# Nanobody mutants against a Shinella MurR/RpiR family transcriptional regulator

The target is a MurR/RpiR family transcriptional regulator from Shinella, possibly a single domain of it: MPTIQKLKEQIARGEHSFGVEQQRALSLLFDHPDVAAFGRLPSVANRCGVSQTTIVHLAKKAGFLGFKEMRAAFQRHLLERSSYCSPQGSVD

The starting nanobody, numbered sequentially along its chain: QVQLQESGGGLVQAGGSLRLSCAASGNISSILAMGWYRQAPGKEREFVAAIIRRGRTFYADSVKGRFTISRDNAKNTVYLQMNSLKPEDTAVYYCASDLQEYWGQGTQVTVSS

This is the structural model for those sequences.
């Protein structure tokens, strides 16, 4: 299972071929990791503006078994990174 | 193993306030995050609020500005202060820890109009 840091590195090296909607969803989740970390599949899909199936497929493409494993990776990412947080009093 | 025990639920009128408590016991030295989730009848369980060990907090948009999560490390207890309650806040509130691995039994919050 990749870490979020490793996934970002793999994407930067061109090791993944995500569709346009998947790239947009991942960009949102990287900017707001709390969305994936604390959300449930329906709410994450809604927040990203994509279907639940799109979220499951991007998780599998990224090397996760499914959404639950990707959520766990974002949770660990948040706990490790104090500098990657939303400003005080802003949206998630 | 970690055990979580919620308390503080009840019946309250709209506009009122409640404070939920979640006491943690067992192997608590490794707890990194605690949070609150809620489930209304016929709906999916949804995120409400979380606090991580560094004290940073996170809130669902629907409760931001009305609910406050806090932690008392001496008592190993996390609190959810719920102000300006609305009927749509009616739900069973669950405490959860670390990657949603440990859950409490839930406490009912009912907000009457």
């Amino acid at each position: 299972m990749p870490t979020i840091q490793k996934l970002k590195e793999q994407i930067a090296r061109g090791e993944h071929s995500f569709g346009v909607e998947q790239q947009r969803a991942l960009s949102l989740l990287f900017d707001h990791p709390d969305v994936a970390a604390f959300g449930r599949l329906p709410s994450v899909a809604n927040r990203c503006g994509v279907s639940q199936t799109t979220i499951v497929h991007l998780a599998k493409k990224a090397g996760f078994l499914g959404f639950k494993e990707m959520r766990a990776a974002f949770q660990r990412h948040l706990l490790e990174r104090s500098s990657y947080c939303s400003p005080q009093g802003s949206v998630d | 193993q970690v055990q979580l025990q919620e308390s503080g639920g009840g019946l309250v009128q709209a506009g009122g306030s409640l404070r939920l408590s979640c006491a943690a016991s067992g192997n608590i030295s490794s707890i990194l995050a605690m949070g609150w989730y809620r489930q209304a009848p016929g709906k999916e369980r949804e995120f409400v609020a979380a606090i991580i060990r560094r004290g940073r907090t996170f809130y669902a948009d629907s409760v931001k500005g009305r609910f406050t999560i806090s932690r008392d490390n001496a008592k190993n207890t996390v609190y959810l202060q719920m102000n300006s309650l609305k009927p749509e806040d009616t739900a069973v509130y669950y405490c959860a820890s670390d990657l949603q691995e440990y859950w409490g039994q839930g406490t009912q919050v009912t907000v009457s109009s």

Every structure and binding outcome here is computed, and none is measured.

## Around CDR2

What does Arg56→Lys do in the binder's CDR2?

Result: The mutation is predicted to be neutral, so the parent, meaning the best design so far, stays. Arg56 only grazes the target's Leu78 and Arg81. With lysine the pose shifts and the side chain has no lasting contact, suggesting that the arginine contributes little.

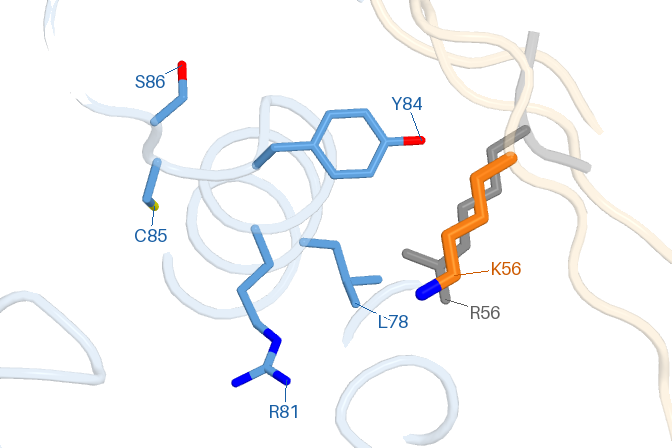
Arg56→Lys near target Leu78, Arg81 and Tyr84, with the old side chain gray, the new one orange and target residues blue. Each close-up shows one of several predicted models, with close polar atoms joined by dashes; the text goes by what most predictions agree on, which may be fewer bonds.

How does Ile52→Leu + Arg54→Lys + Arg56→Lys + Gln100→Arg fare, spanning CDR2 and CDR3?

Result: This mutant scores below the parent and cannot be placed reliably on the target. In the parent, Ile52 rests against target Leu79, both arginines make glancing contacts, and Gln100 hydrogen-bonds to target Arg40. An arginine at 100 might repel Arg40, but no mutant tests that alone.

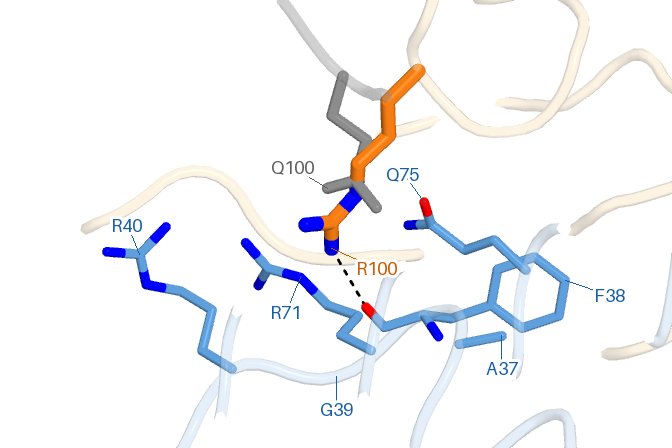
Gln100→Arg with target Phe38, Gly39, Arg40 and Gln75.

Does Arg56→Leu make a difference?

Result: Predicted binding is about unchanged, and the mutation is not kept. Leucine exchanges the arginine's faint contacts for packing against target Ser82. A small polar partner probably offers a hydrophobic side chain little reward.

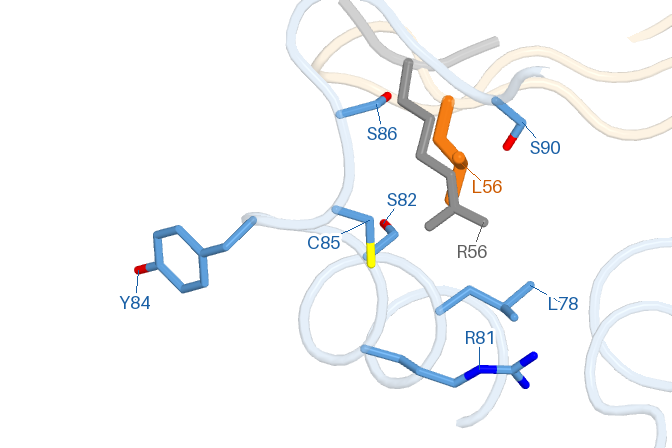
Arg56→Leu with target Leu78, Arg81 and Ser82.

What happens with Phe58→Val, also in CDR2?

Result: It is predicted to diminish binding. The phenylalanine ring lies against the target's helical residues Asp34, Phe38 and Leu78, while the mutant has no dependable pose. Valine is hydrophobic too, but probably too short to cover this patch.

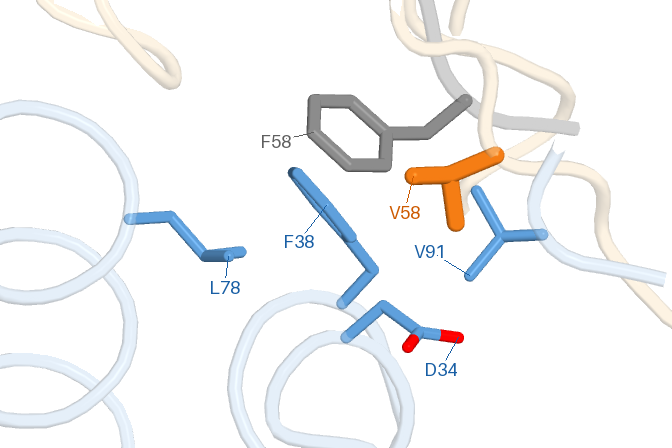
Phe58→Val with target Asp34, Phe38 and Leu78.

And Phe58→Ser?

Result: Serine is predicted to be deleterious, and the model cannot settle on a complex. A small polar side chain would likely leave the nonpolar surfaces of target Phe38 and Leu78 uncovered.

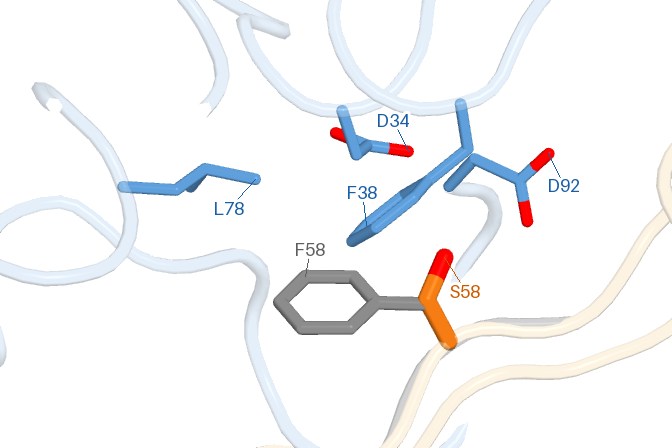
Phe58→Ser, laid onto the parent's pose, with target Asp34, Phe38 and Leu78.

What comes of Arg54→Leu + Phe58→Tyr + Tyr59→Phe + Leu99→Glu?

Result: The combination scores below the parent, with an uncertain pose. Binder Arg54 and Tyr59 have only marginal contacts to lose. The other mutations add a hydroxyl to the ring facing target Phe38 and a charge where CDR3's Leu99 meets target Gln75. Either could be costly, but their effects cannot be separated.

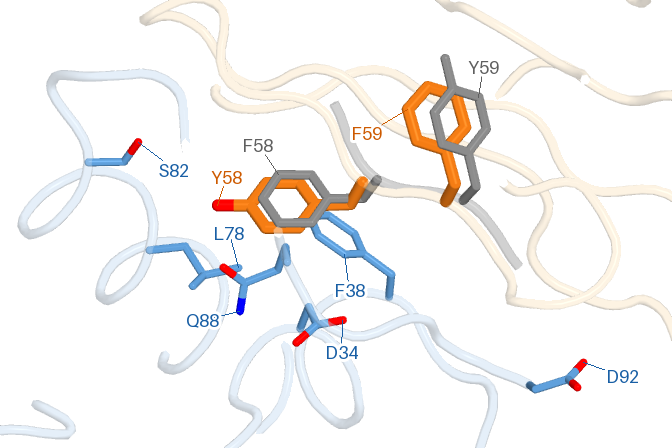
Phe58→Tyr + Tyr59→Phe with target Asp34, Phe38, Leu78 and Asp92.

## The CDR3 and CDR2 loops

How does Leu99→Arg behave in CDR3?

Result: The prediction is neutral, and the parent stands. Leucine sits against target Gln75, whereas arginine leans on Ala72. That such different side chains perform alike suggests neither is gaining much here.

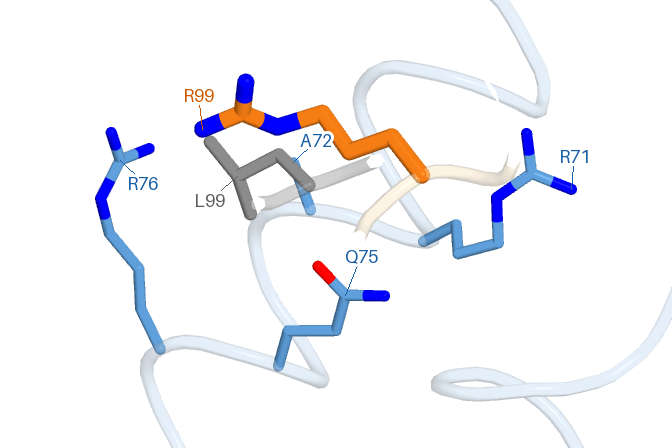
Leu99→Arg with target Arg71, Ala72 and Gln75.

What is the effect of Arg56→Tyr?

Result: Tyrosine is predicted to diminish binding, and no trustworthy pose emerges. The arginine's slight contacts with target Leu78 and Arg81 do not explain this, since lysine and leucine replace it harmlessly. The large, rigid ring may be hard to accommodate.

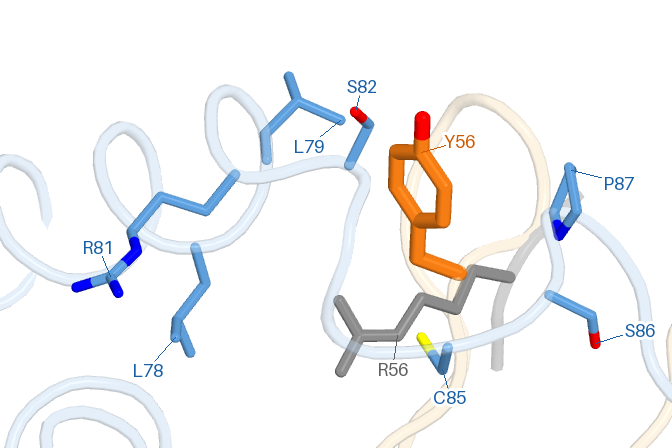
Arg56→Tyr with target Leu78, Arg81 and Ser82.

What about Arg54→Asn in CDR2?

Result: This mutation is predicted to boost binding, and the mutant becomes the parent. Arg54 only brushes target Leu79 and Ser82. In a shifted pose, asparagine nestles against Leu79 and Tyr84. The shorter side chain may let the loop sit closer in this arrangement, though the gain could come from the overall shift.

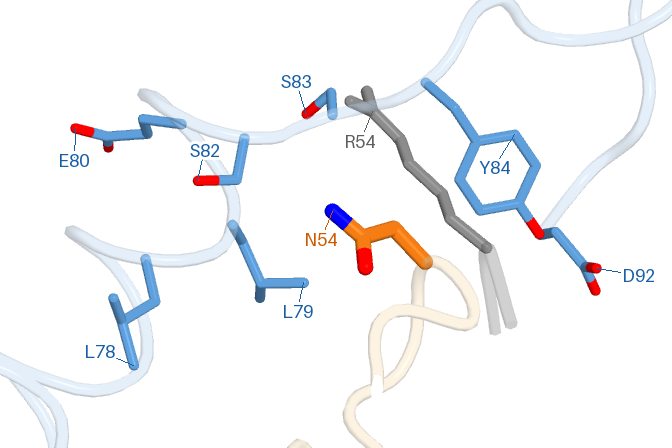
Arg54→Asn with target Leu79, Ser82 and Tyr84.

How does this parent respond to Phe58→Arg?

Result: The mutant scores far below it. The ring's contacts with target Asp34, Phe38 and Leu78 give way to an unresolved pose. Arginine could in principle pair with Asp34, but the patch appears to need a broad nonpolar face more than a complementary charge.

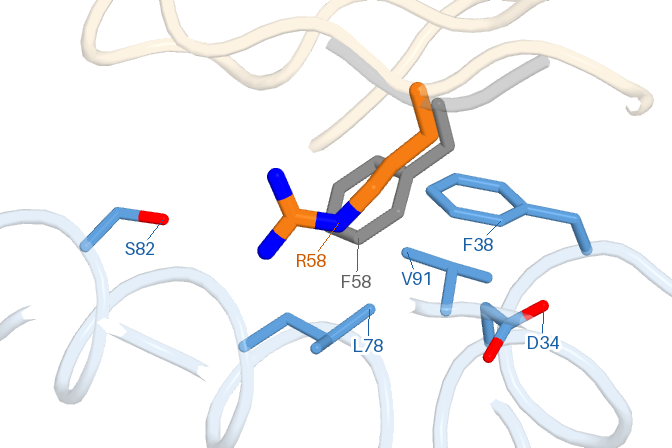
Phe58→Arg with target Asp34, Phe38 and Leu78.

What does Leu99→Phe do?

Result: It is predicted to be beneficial and is carried forward. In the parent's current pose, Leu99 contacts target Ala72 and makes a backbone hydrogen bond to Arg71. Phenylalanine instead fits against Ala37, Phe38, Gln75 and Leu79. Its ring plausibly fills a largely hydrophobic hollow between these helical residues, outweighing the loss of binder Asn54's packing against Leu79.

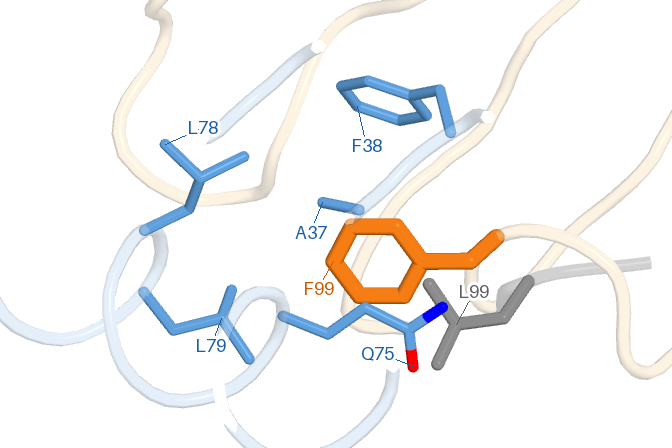
Leu99→Phe, with the old binder laid onto the new pose, beside target Ala37, Phe38, Gln75 and Leu79.

## Across the three loops

Where does Leu32→Glu + Asn54→Trp + Phe58→Leu + Phe99→Leu lead?

Result: Predicted binding falls sharply, and the binder finds no reliable placement. Both rings that meet target Phe38 are gone, CDR1's Leu32 becomes charged beside target Leu79, and a bulky tryptophan replaces the lightly engaged Asn54. Lost hydrophobic packing is a likely cause, though no single mutation can be blamed.

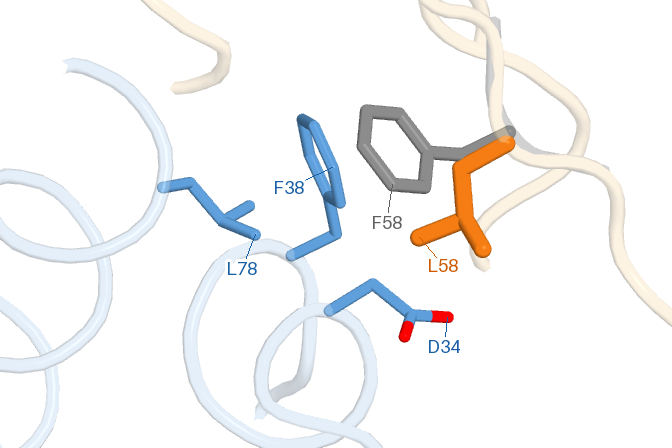
Phe58→Leu, laid onto the parent's pose, with target Asp34, Phe38 and Leu78.

How about Ile52→Asn + Asn54→Arg + Phe58→Tyr + Phe99→Ala?

Result: This set is predicted to be strongly deleterious, leaving the pose in doubt. Binder Ile52, now against target Leu78, turns polar, position 58 gains a hydroxyl, and alanine cannot span the hollow that Phe99 occupies. These changes probably matter more than losing Asn54's light contacts, but they are not tested apart.

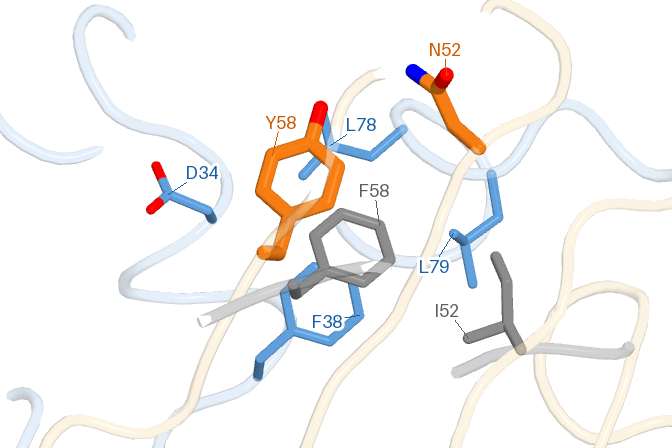
Phe58→Tyr + Ile52→Asn with target Asp34, Phe38, Leu78 and Leu79.

What follows from Ile28→Thr + Ile52→Leu + Asn54→Arg + Asp98→Asn?

Result: The mutant scores above the parent and replaces it. The pose shifts, and the restored Arg54 lies against target Ser83, while Leu52 only skims Leu78, Leu79 and Ser82. Positions 28 in CDR1 and 98 in CDR3 have no stable target contact before or after.

Binder Gln100 trades its hydrogen bond to the backbone of target Gly39 for bonds to the Ala37 backbone and to Gln75. A better-seated CDR3 may explain the gain, but the credit belongs to the whole set. Arginine's return also suggests that the preference at 54 depends on context.

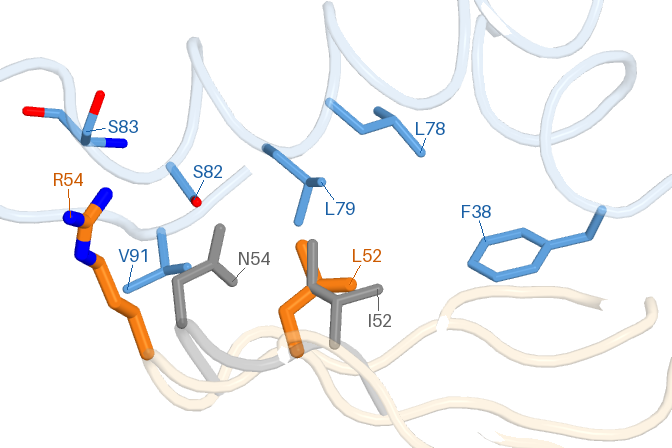
Asn54→Arg + Ile52→Leu with target Leu78, Leu79, Ser82 and Ser83.

## Binder positions 99 and 56 and their neighbors

What happens with Phe99→Met?

Result: Methionine is predicted to diminish binding greatly. Phe99 fits against target Ala37, Phe38, Gln75 and Leu79, whereas the mutant yields no convincing complex. Hydrophobicity alone seems insufficient, as a flexible chain lacks the ring's flat, rigid shape.

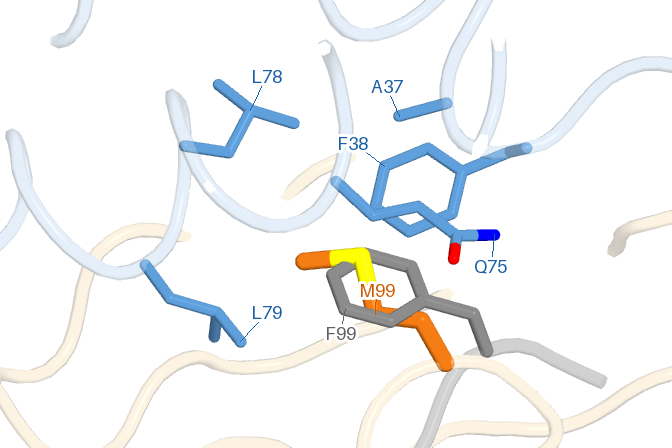
Phe99→Met with target Ala37, Phe38, Gln75 and Leu79.

Does Arg56→His change anything?

Result: It scores level with the parent and is not adopted. Arg56 now sits near the like-charged target Arg81. In a shifted pose, histidine contacts Ser82, Ser86 and Pro87 and hydrogen-bonds to the Cys85 backbone. These contacts bring no predicted advantage, perhaps because they lie at the interface's edge.

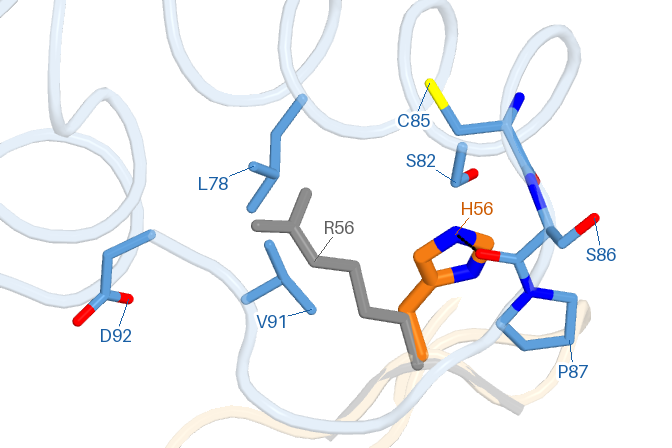
Arg56→His with target Ser82, Cys85, Ser86 and Pro87.

How does Leu52→Ser + Phe58→Ala + Phe99→Ser + Gln100→Glu perform?

Result: A large loss of binding is predicted, with no credible pose. Leu52 has little contact to give up, but both central rings are removed together. Glutamate also cannot donate hydrogen bonds as Gln100 can to target Ala37 and Gln75. The rings are the likeliest explanation, given the single mutants at 58 and 99.

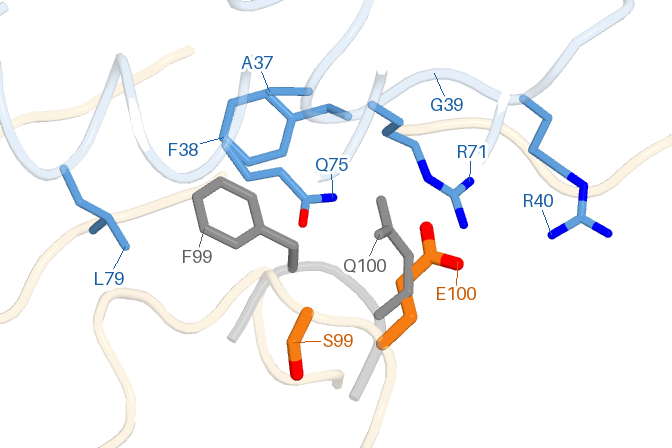
Phe99→Ser + Gln100→Glu, laid onto the parent's pose, with target Ala37, Phe38, Gln75 and Leu79.

What does Arg56→Lys do in the current parent?

Result: Once again it is predicted to be neutral, and arginine stays. Lysine rests on target Ser82 and no longer has the close approach to Arg81, suggesting that this like-charge pairing costs little.

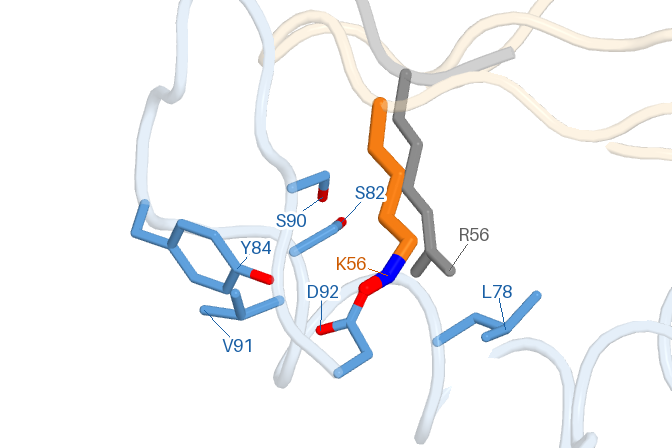
Arg56→Lys with target Leu78, Ser82 and Tyr84.

And Phe99→Tyr?

Result: Tyrosine scores far below the parent. It keeps the contacts with target Ala37, Phe38, Gln75 and Leu79 and even adds a hydrogen bond to the Gln75 backbone. Meanwhile, the binder's framework Arg45 comes close to target Arg40. That repulsion, or the cost of burying a hydroxyl, may contribute, but the contacts do not fully explain so large a drop.

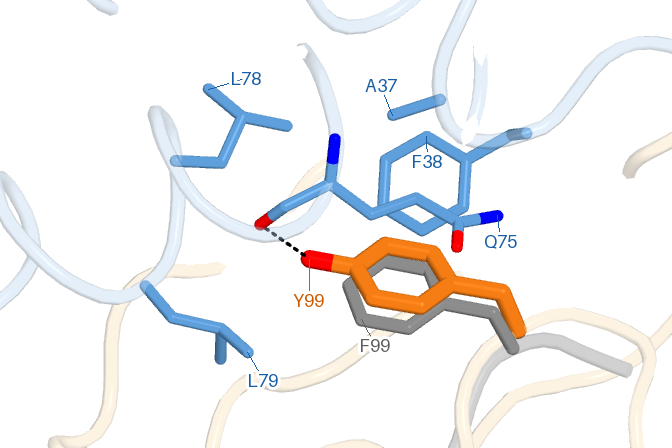
Phe99→Tyr with target Ala37, Phe38, Gln75 and Leu79.

## The interface as a whole

The best design carries Ile28→Thr + Ile52→Leu + Asp98→Asn + Leu99→Phe, with position 54 back at arginine. It scores far above the starting nanobody and has a confidently predicted interface.

Its sequence is: QVQLQESGGGLVQAGGSLRLSCAASGNTSSILAMGWYRQAPGKEREFVAAILRRGRTFYADSVKGRFTISRDNAKNTVYLQMNSLKPEDTAVYYCASNFQEYWGQGTQVTVSS

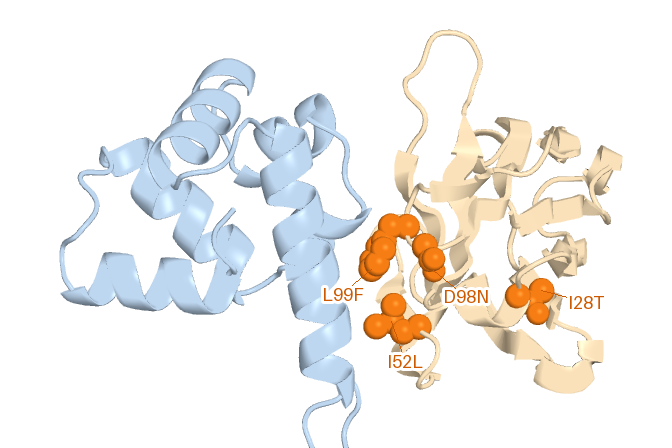
The final complex, with the target pale blue, the binder pale orange and side chains that differ from the start as orange spheres.

The predictions favor a binder that covers the target's hydrophobic patch at Phe38, Leu78 and Leu79. Phenylalanines at binder positions 58 and 99 appear to carry the interface, supported by Phe47 and Ala50 against target Phe38 and by Leu32 against target Leu79.

Around this core, the favored design has Gln100 hydrogen-bonding to the target's Ala37 backbone and Gln75, and framework Glu44 forming a salt bridge with target Arg40, though neither is tested alone. Binder position 52 is hydrophobic in every parent, position 54 takes asparagine or arginine depending on context, and position 56 tolerates arginine, lysine, leucine or histidine.

The predictions disfavor small or charged side chains at 58, tyrosine at 56, and replacing Phe99 even with methionine or tyrosine. Extra contacts around target Ser82 bring no expected gain on their own, so the priority is a close fit of nonpolar rings against target Phe38 and its neighbors.